A binder at this site on UPF0102 protein RBG1_1C00001G0953, from unclassified candidate division Zixibacteria, faces a mixed surface. Hydrophobic side chains from a helix and neighbouring strands lie beside a polar, acidic loop, so it must cover the greasy groups without leaving buried polar ones unpaired.

Target sequence: MISKTKLGNKGEKLAADFLKNSGMQILDKNFRYGHKEIDIIAKDKDTIVFVEVRARKSTKFGSAEESVTSRKQKLLIEAANFFISKNQLDCEGFRFDVVAIDMKAGPKILHIKNAFTA

Starting nanobody (VHH): QVQLVESGGGLVQAGDSLRLACAASGITSRILKMGWFRQAPGKEREYIARINVGSGRTYYADSVKGRYTISRDNAKNTAYLQMNSLKPEDTANYYCAARVYLTFPLVTGQYNYWGQGTQVTVSS

In silico complex, binder last:
């Protein structure tokens, strides 16, 4: 049985706290556009970072398992562009990251920067 | 998908003013910011000014602050660089650049499109 909503909410809070502790400013959470949602939008110095959060109780945990498909990349880019246009952002660049959390391992966090540019 | 054409360069005297224009064409609705760079012979390219299309916020390098003004005409999709109190050390090839919305696949870097450059020569 999977407690998807509670696991996801815990994961997103952990990811946000982790990003704050690493010096990023959280700009928005759960930003929706159409059928896609960007879990966290943050600012790392002059770079806007769009973050996909993956919280799991899984034996499969690592950089290879956390890759983002081309289809999902296209959808997340579309949502990011909508956020950019709506907010008239004043920044020097953009980045897409994955924050993967193994909730079973108390918790263990893997931060993959530039996850769309393998 | 975006073409940038600079104009307005030329030979002027120290103390003169000059106005550069950067006309954007193609899919200009995707432009997020426009900027100006310059490169003098034997020197590194210098980032000198930027304007954000949506907010209108600007940036100026210390070397030109107070003498240069960047502006934008949204109807013409054109950025302007007004250069006042020109000095011989302002002599350079001036490049316009633009950053656009994100694409798939992602293009890295601060600016995606560059103009061909326009020469500004300031004689003493």
């Amino acid at each position: 049985m999977i407690s998807k909503t509670k696991l996801g909410n815990k994961g997103e809070k952990l990811a946000a706290d982790f990003l704050k502790n690493s010096g990023m400013q959280i700009l928005d959470k759960n930003f929706r556009y159409g059928h896609k949602e960007i879990d966290i939008i943050a600012k790392d110095k002059d770079t806007i970072v769009f973050v996909e959060v993956r919280a799991r109780k899984s034996t499969k945990f690592g950089s290879a398992e956390e890759s983002v498909t081309s289809r999902k990349q296209k959808l997340l880019i579309e949502a990011a562009n909508f956020f950019i246009s709506k907010n008239q952002l004043d920044c020097e660049g953009f980045r897409f990251d994955v924050v993967a959390i193994d909730m079973k391992a108390g918790p263990k966090i893997l931060h993959i920067k530039n996850a769309f540019t393998a | 998908q975006v073409q940038l054409v600079e104009s307005g360069g030329g030979l002027v005297q120290a103390g003169d003013s000059l106005r550069l224009a950067c006309a954007a064409s193609g899919i200009t609705s995707r432009i997020l910011k426009m900027g100006w760079f310059r490169q003098a012979p034997g020197k590194e390219r210098e980032y000198i000014a930027r304007i954000n299309v949506g907010s209108g916020r600007t940036y100026y390098a210390d070397s030109v602050k107070g003498r240069y003004t960047i502006s934008r005409d949204n109807a013409k999709n054109t950025a302007y660089l007004q250069m006042n109190s020109l000095k011989p050390e302002d002599t350079a090839n001036y490049y316009c650049a633009a950053r656009v919305y994100l694409t798939f696949p992602l293009v890295t870097g601060q600016y995606n499109y560059w103009g061909q450059g326009t020469q500004v020569t300031v004689s003493s």

All structures and outcomes here are computed predictions, untested by experiment. Numbering runs sequentially along each chain, not by an antibody scheme.

Initially, the binder's CDR3 lies along the helix, with Leu102 reaching target Ile84, Phe94 and Phe96. Basic residues in CDR1 and CDR2 meet target Asp90 and Glu92. Each mutant is made from the best design so far, the incumbent.

## Mutant 1

I'd call Arg57→Gln + Tyr101→Ile a predicted loser for binding. In the incumbent, CDR2's Arg57 forms a salt bridge with target Asp90, and CDR3's Tyr101 rests against target Asn81, Ile84 and Ser85. The mutant cannot be placed reliably, so the loss of either the charge or the ring could be responsible.

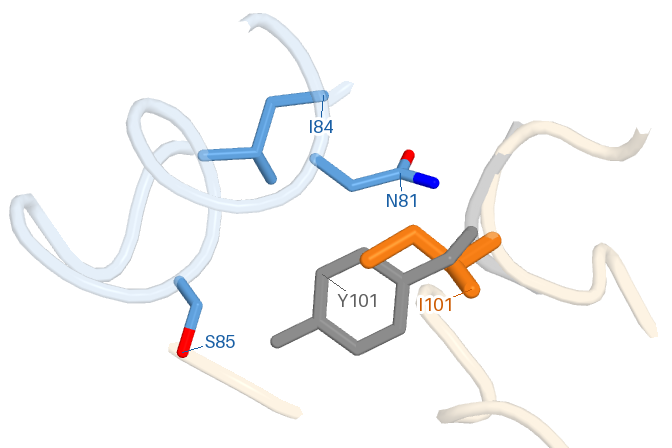
Tyr101→Ile, with the old side chain gray, the new one orange, and target Asn81, Ile84 and Ser85 blue. Only one of the repeated predictions is pictured each time, with dashes for its possible hydrogen bonds; the description keeps to bonds found in a majority of the models.

## Mutant 2

The Phe104→Leu edit reduces predicted affinity. This CDR3 ring lies across Ser70, Gln73, Lys74 and Ile77 of the target helix, and with leucine no dependable pose emerges. Hydrophobicity alone seems insufficient here; a broad, flat face may matter.

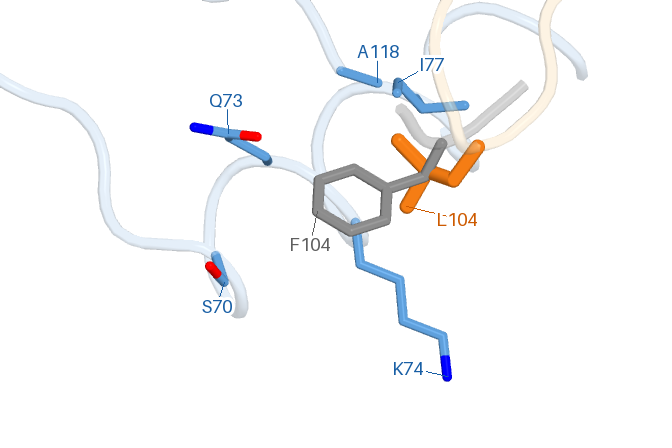
Phe104→Leu beside target Ser70, Gln73, Lys74 and Ile77.

## Mutant 3

Relative to the incumbent, Gly54→Lys + Arg57→Gln is predicted to bind better. Neither new CDR2 side chain holds a steady contact, and the salt bridge to target Asp90 goes, so local contacts do not explain the gain.

The binder shifts: its Lys33 hydrogen-bonds to the backbone of target Ile84 and Asn87, its Leu32 trades target Phe94 for Ser85, and its Arg50 loses a salt bridge to target Glu92. Both edits carry forward.

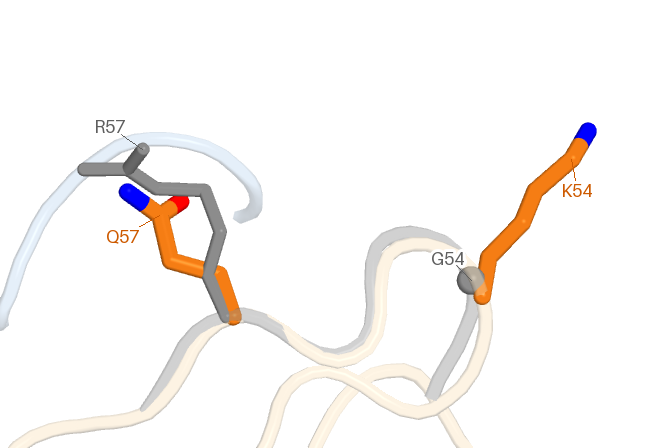
Gly54→Lys + Arg57→Gln, with the old binder laid onto the new pose.

## Mutant 4

With Arg99→Tyr + Thr103→Tyr + Phe104→Asp + Asn112→Trp, the modelled complex seems far more loosely bound. In the incumbent's CDR3, Arg99 lies against target Ile84 and Phe94 and hydrogen-bonds to the Leu89 backbone. Binder Asn112 bonds to the target's Cys91 backbone, while Thr103 only grazes the helix.

No reliable pose remains. Putting aspartate beside target Ile77 is plausibly costly, but none of the four edits can be singled out.

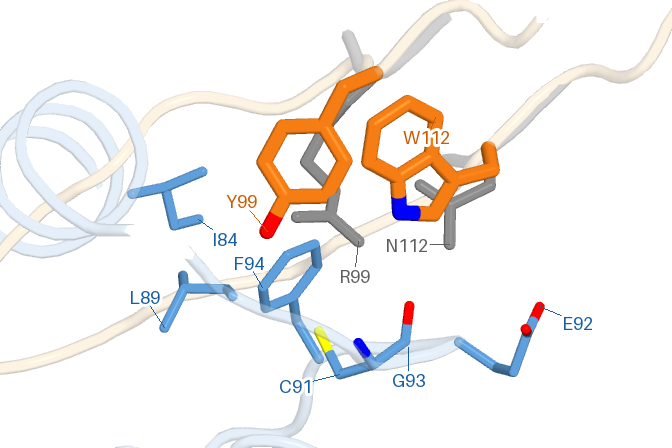
Arg99→Tyr + Asn112→Trp laid onto the earlier pose, near target Ile84, Leu89, Cys91 and Phe94.

## Mutant 5

I'd call Ser55→Gly a predicted winner for binding. The CDR2 serine has no lasting contact, and glycine merely brushes target Gln88, but the pose moves. Binder Leu32 returns to target Phe94, and binder Lys33 exchanges its earlier hydrogen bonds for a salt bridge and a backbone hydrogen bond with target Glu92.

Glycine permits backbone angles that other residues resist, which may let the loop settle. The edit is kept.

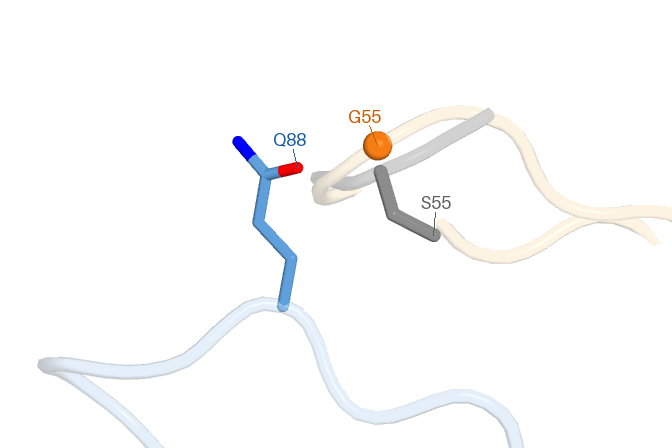
Ser55→Gly near target Gln88, with the old binder laid onto the new pose.

## Mutant 6

The Tyr101→Ile + Phe104→Tyr pair sharply reduces predicted affinity. Binder Tyr104 keeps the phenylalanine's helix contacts, but Ile101 retains only target Asn81, giving up Ile84 and Ser85. Binder Leu106 also leaves target Phe116. The contacts point toward position 101, though the pair cannot establish that.

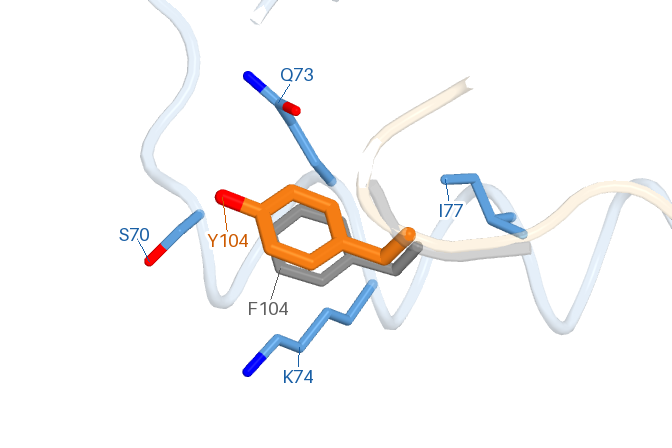
Phe104→Tyr against target Ser70, Gln73, Lys74 and Ile77.

## Mutant 7

Relative to the incumbent, Leu32→Phe + Lys33→Arg is expected to bind far worse. In CDR1, Phe32 keeps target Phe94 but loses Ile84, and Arg33 scarcely reaches target Glu92. As the pose shifts, CDR2 loses contacts with target Ser85, Leu89 and Asp90. Both edits preserve chemical class, so their added bulk may be the problem.

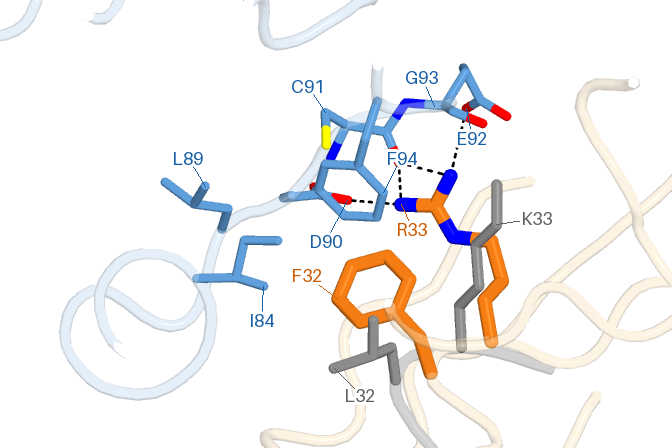
Leu32→Phe + Lys33→Arg near target Ile84, Glu92 and Phe94.

## Mutant 8

With Tyr101→Ile alone, the modelled complex seems far more loosely bound. Again target Asn81 stays in contact while Ile84 and Ser85 are lost. In this version of CDR3, a short, branched side chain apparently cannot replace the ring's reach along the helix.

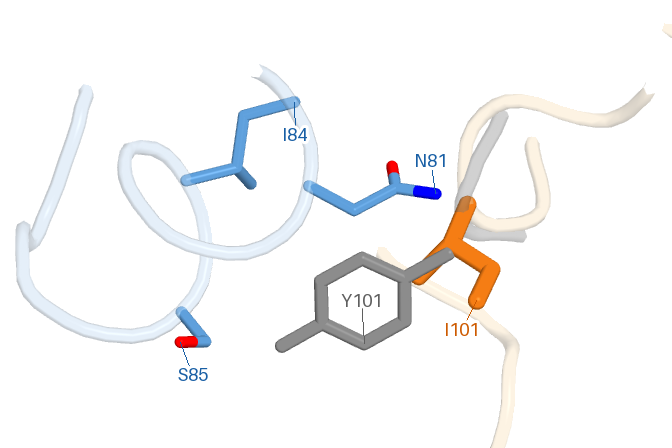
Tyr101→Ile beside target Asn81, Ile84 and Ser85.

## Mutant 9

I'd call Phe104→Tyr + Asn112→Asp a heavy loser for predicted binding. Binder Tyr104 keeps the same helix partners, and position 112 has no steady contact before or after. Yet the pose shifts, and binder Lys33 and framework Tyr47 lose their bonds to target Glu92. New contacts with target Asn87 and Asp90 apparently fail to compensate. The added negative charge may disfavor approach to this acidic loop.

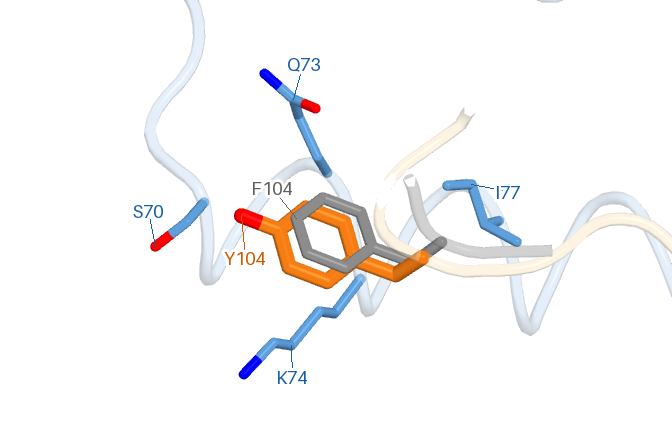
Phe104→Tyr with target Ser70, Gln73, Lys74 and Ile77.

## Mutant 10

The combination Lys33→His + Val100→Gly + Tyr101→Ile + Phe104→Tyr enhances predicted affinity. Binder His33 replaces lysine's polar bonds with packing against target Cys91 and Glu92. That glutamate also gains contact with binder Arg50 and a backbone hydrogen bond from binder Arg99.

In CDR3, position 100 still has no steady contact, Ile101 only grazes target Asn81, Tyr104 holds the helix, and Leu106 loses target Ile77. Notice that an edit that is costly alone is tolerated in company. Perhaps the neighbouring glycine relaxes the loop, but no single edit earns the credit. All four carry forward.

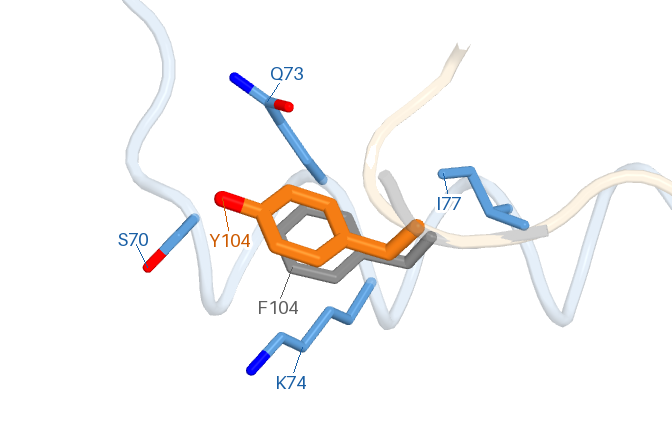
Phe104→Tyr alongside target Ser70, Gln73, Lys74 and Ile77.

## Mutant 11

Relative to the incumbent, Leu32→Val + Lys54→Asn + Tyr59→Lys + Tyr104→Leu is predicted to bind far worse. Binder Val32 keeps leucine's partners, but Leu104 loses target Ser70 and Gln73. Binder Lys54, by now resting against target Ser85, Asn87 and Gln88, gives way to an asparagine bonded to the Asn87 backbone.

CDR2's Lys59 gains salt bridges to target Asp46 and Glu92, while binder Tyr47 loses that glutamate. New salt bridges evidently do not guarantee a net gain.

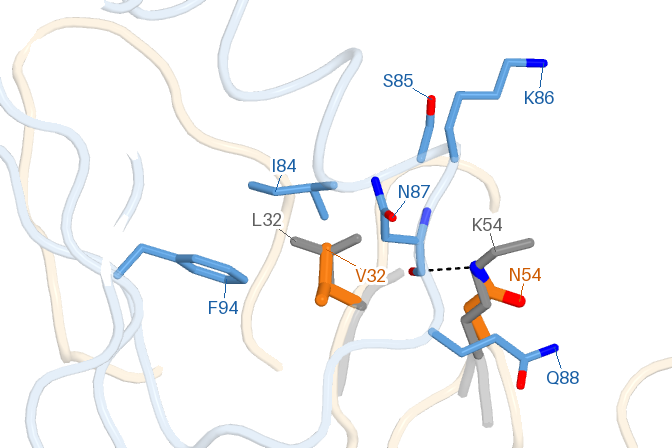
Leu32→Val + Lys54→Asn near target Ile84, Ser85, Asn87, Gln88 and Phe94.

## Mutant 12

With His33→Asn + Thr108→Asn, the computed complex seems much more loosely bound. Binder Asn33 lets go of target Cys91 and Glu92, and binder Tyr47 and Lys54 lose contacts too. CDR3 position 108 skims target Asn114 and Thr117 either way, making the lost histidine ring the likelier cause.

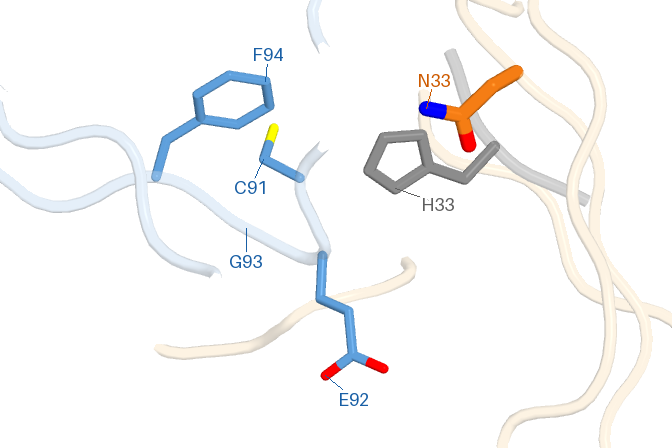
His33→Asn beside target Cys91, Glu92, Gly93 and Phe94.

## Mutant 13

I'd call His33→Val + Gln57→Ser a predicted loser by a wide margin. Binder Val33 touches target Glu92 but not Cys91, and Ser57 hardly reaches target Asp90, where glutamine rests. Binder Lys54 loses target Ser85 and Asn87. Although binder Arg50 gains a salt bridge to target Asp46, the shorter side chains seem to cover the loop poorly.

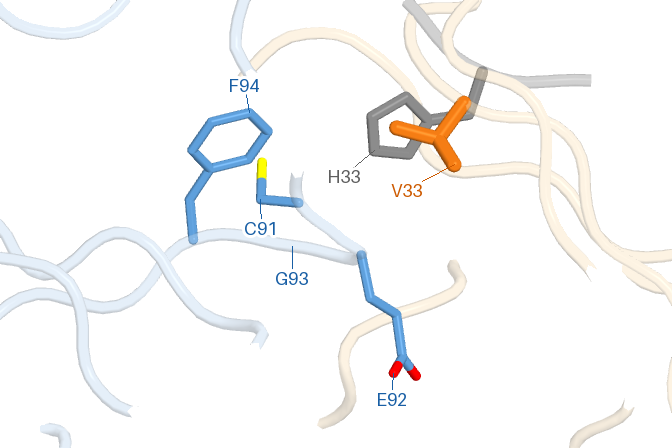
His33→Val beside target Cys91, Glu92, Gly93 and Phe94.

## Mutant 14

The Gln57→Ile + Leu106→Ile pair greatly reduces predicted affinity. Both binder positions gain partners: Ile57 adds target Gln88, and Ile106 adds target Ile77 and Phe116 to Phe96. Elsewhere, binder His33 loses target Glu92, and binder Lys54 loses target Ser85 and Asn87. The local gains may come at the expense of the wider fit.

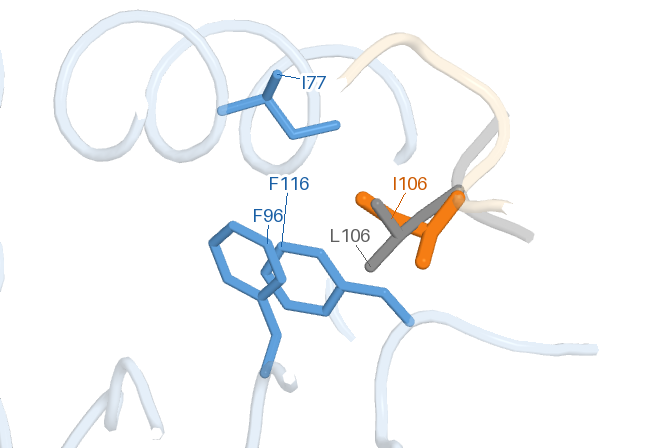
Leu106→Ile among target Ile77, Phe96 and Phe116.

## Mutant 15

Relative to the incumbent, Leu102→Asn + Tyr104→Leu is expected to bind far worse. Binder Leu102 sits against target Ile84, Phe94 and Phe96 and makes a backbone hydrogen bond to target Asn81. The mutant has no trustworthy pose. An amide probably suits that greasy patch badly, though removing the ring that covers the helix may also contribute.

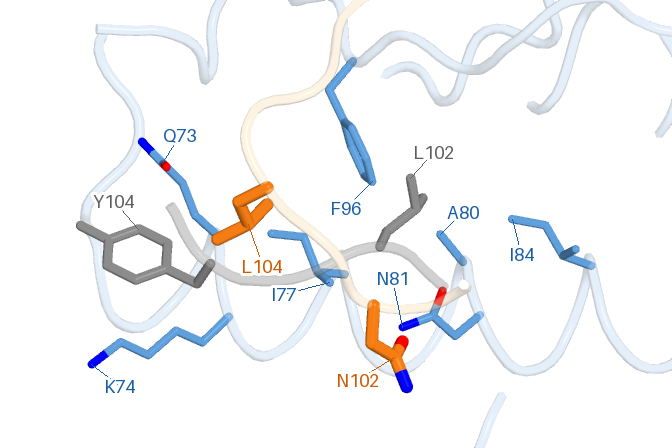
Leu102→Asn + Tyr104→Leu laid onto the earlier pose, near target Lys74, Ile77, Asn81, Ile84 and Phe96.

## What the target wants

Mutant 10 is the best design overall, predicted to bind far better than the start. It carries Lys33→His + Gly54→Lys + Ser55→Gly + Arg57→Gln + Val100→Gly + Tyr101→Ile + Phe104→Tyr.

Final sequence: QVQLVESGGGLVQAGDSLRLACAASGITSRILHMGWFRQAPGKEREYIARINVKGGQTYYADSVKGRYTISRDNAKNTAYLQMNSLKPEDTANYYCAARGILTYPLVTGQYNYWGQGTQVTVSS

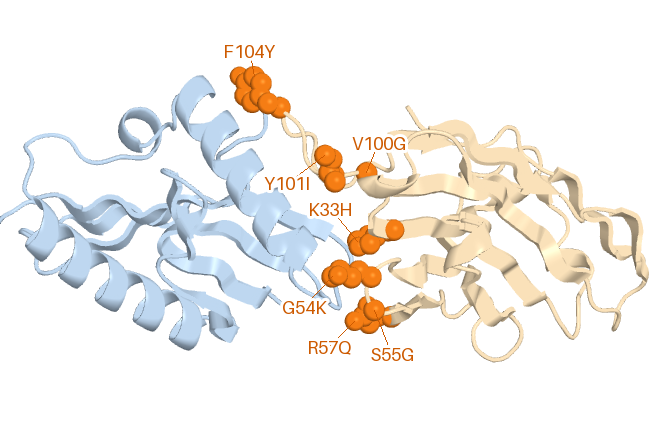
The final complex, with the target pale blue, the binder pale orange and side chains that differ from the start as orange spheres.

The predictions favor leucines at binder positions 32, 102 and 106 over target Ile84, Phe94 and Phe96, with an aromatic ring at 104 along the helix. Around target Glu92, they favor polar partners: binder His33, Tyr47, Arg50 and Arg99. Binder Asn52, Lys54 and Gln57 follow the rest of that loop, with glycine preferred to serine at 55.

They disfavor leucine or aspartate at 104, and isoleucine at 101 without accompanying edits. Mutants that put arginine, asparagine or valine at 33, resize Leu32 or make 102 polar also fare badly, though each carries other edits. Above all, the predictions favor keeping the hydrophobic patch and the acidic loop engaged together over adding a contact that disturbs either.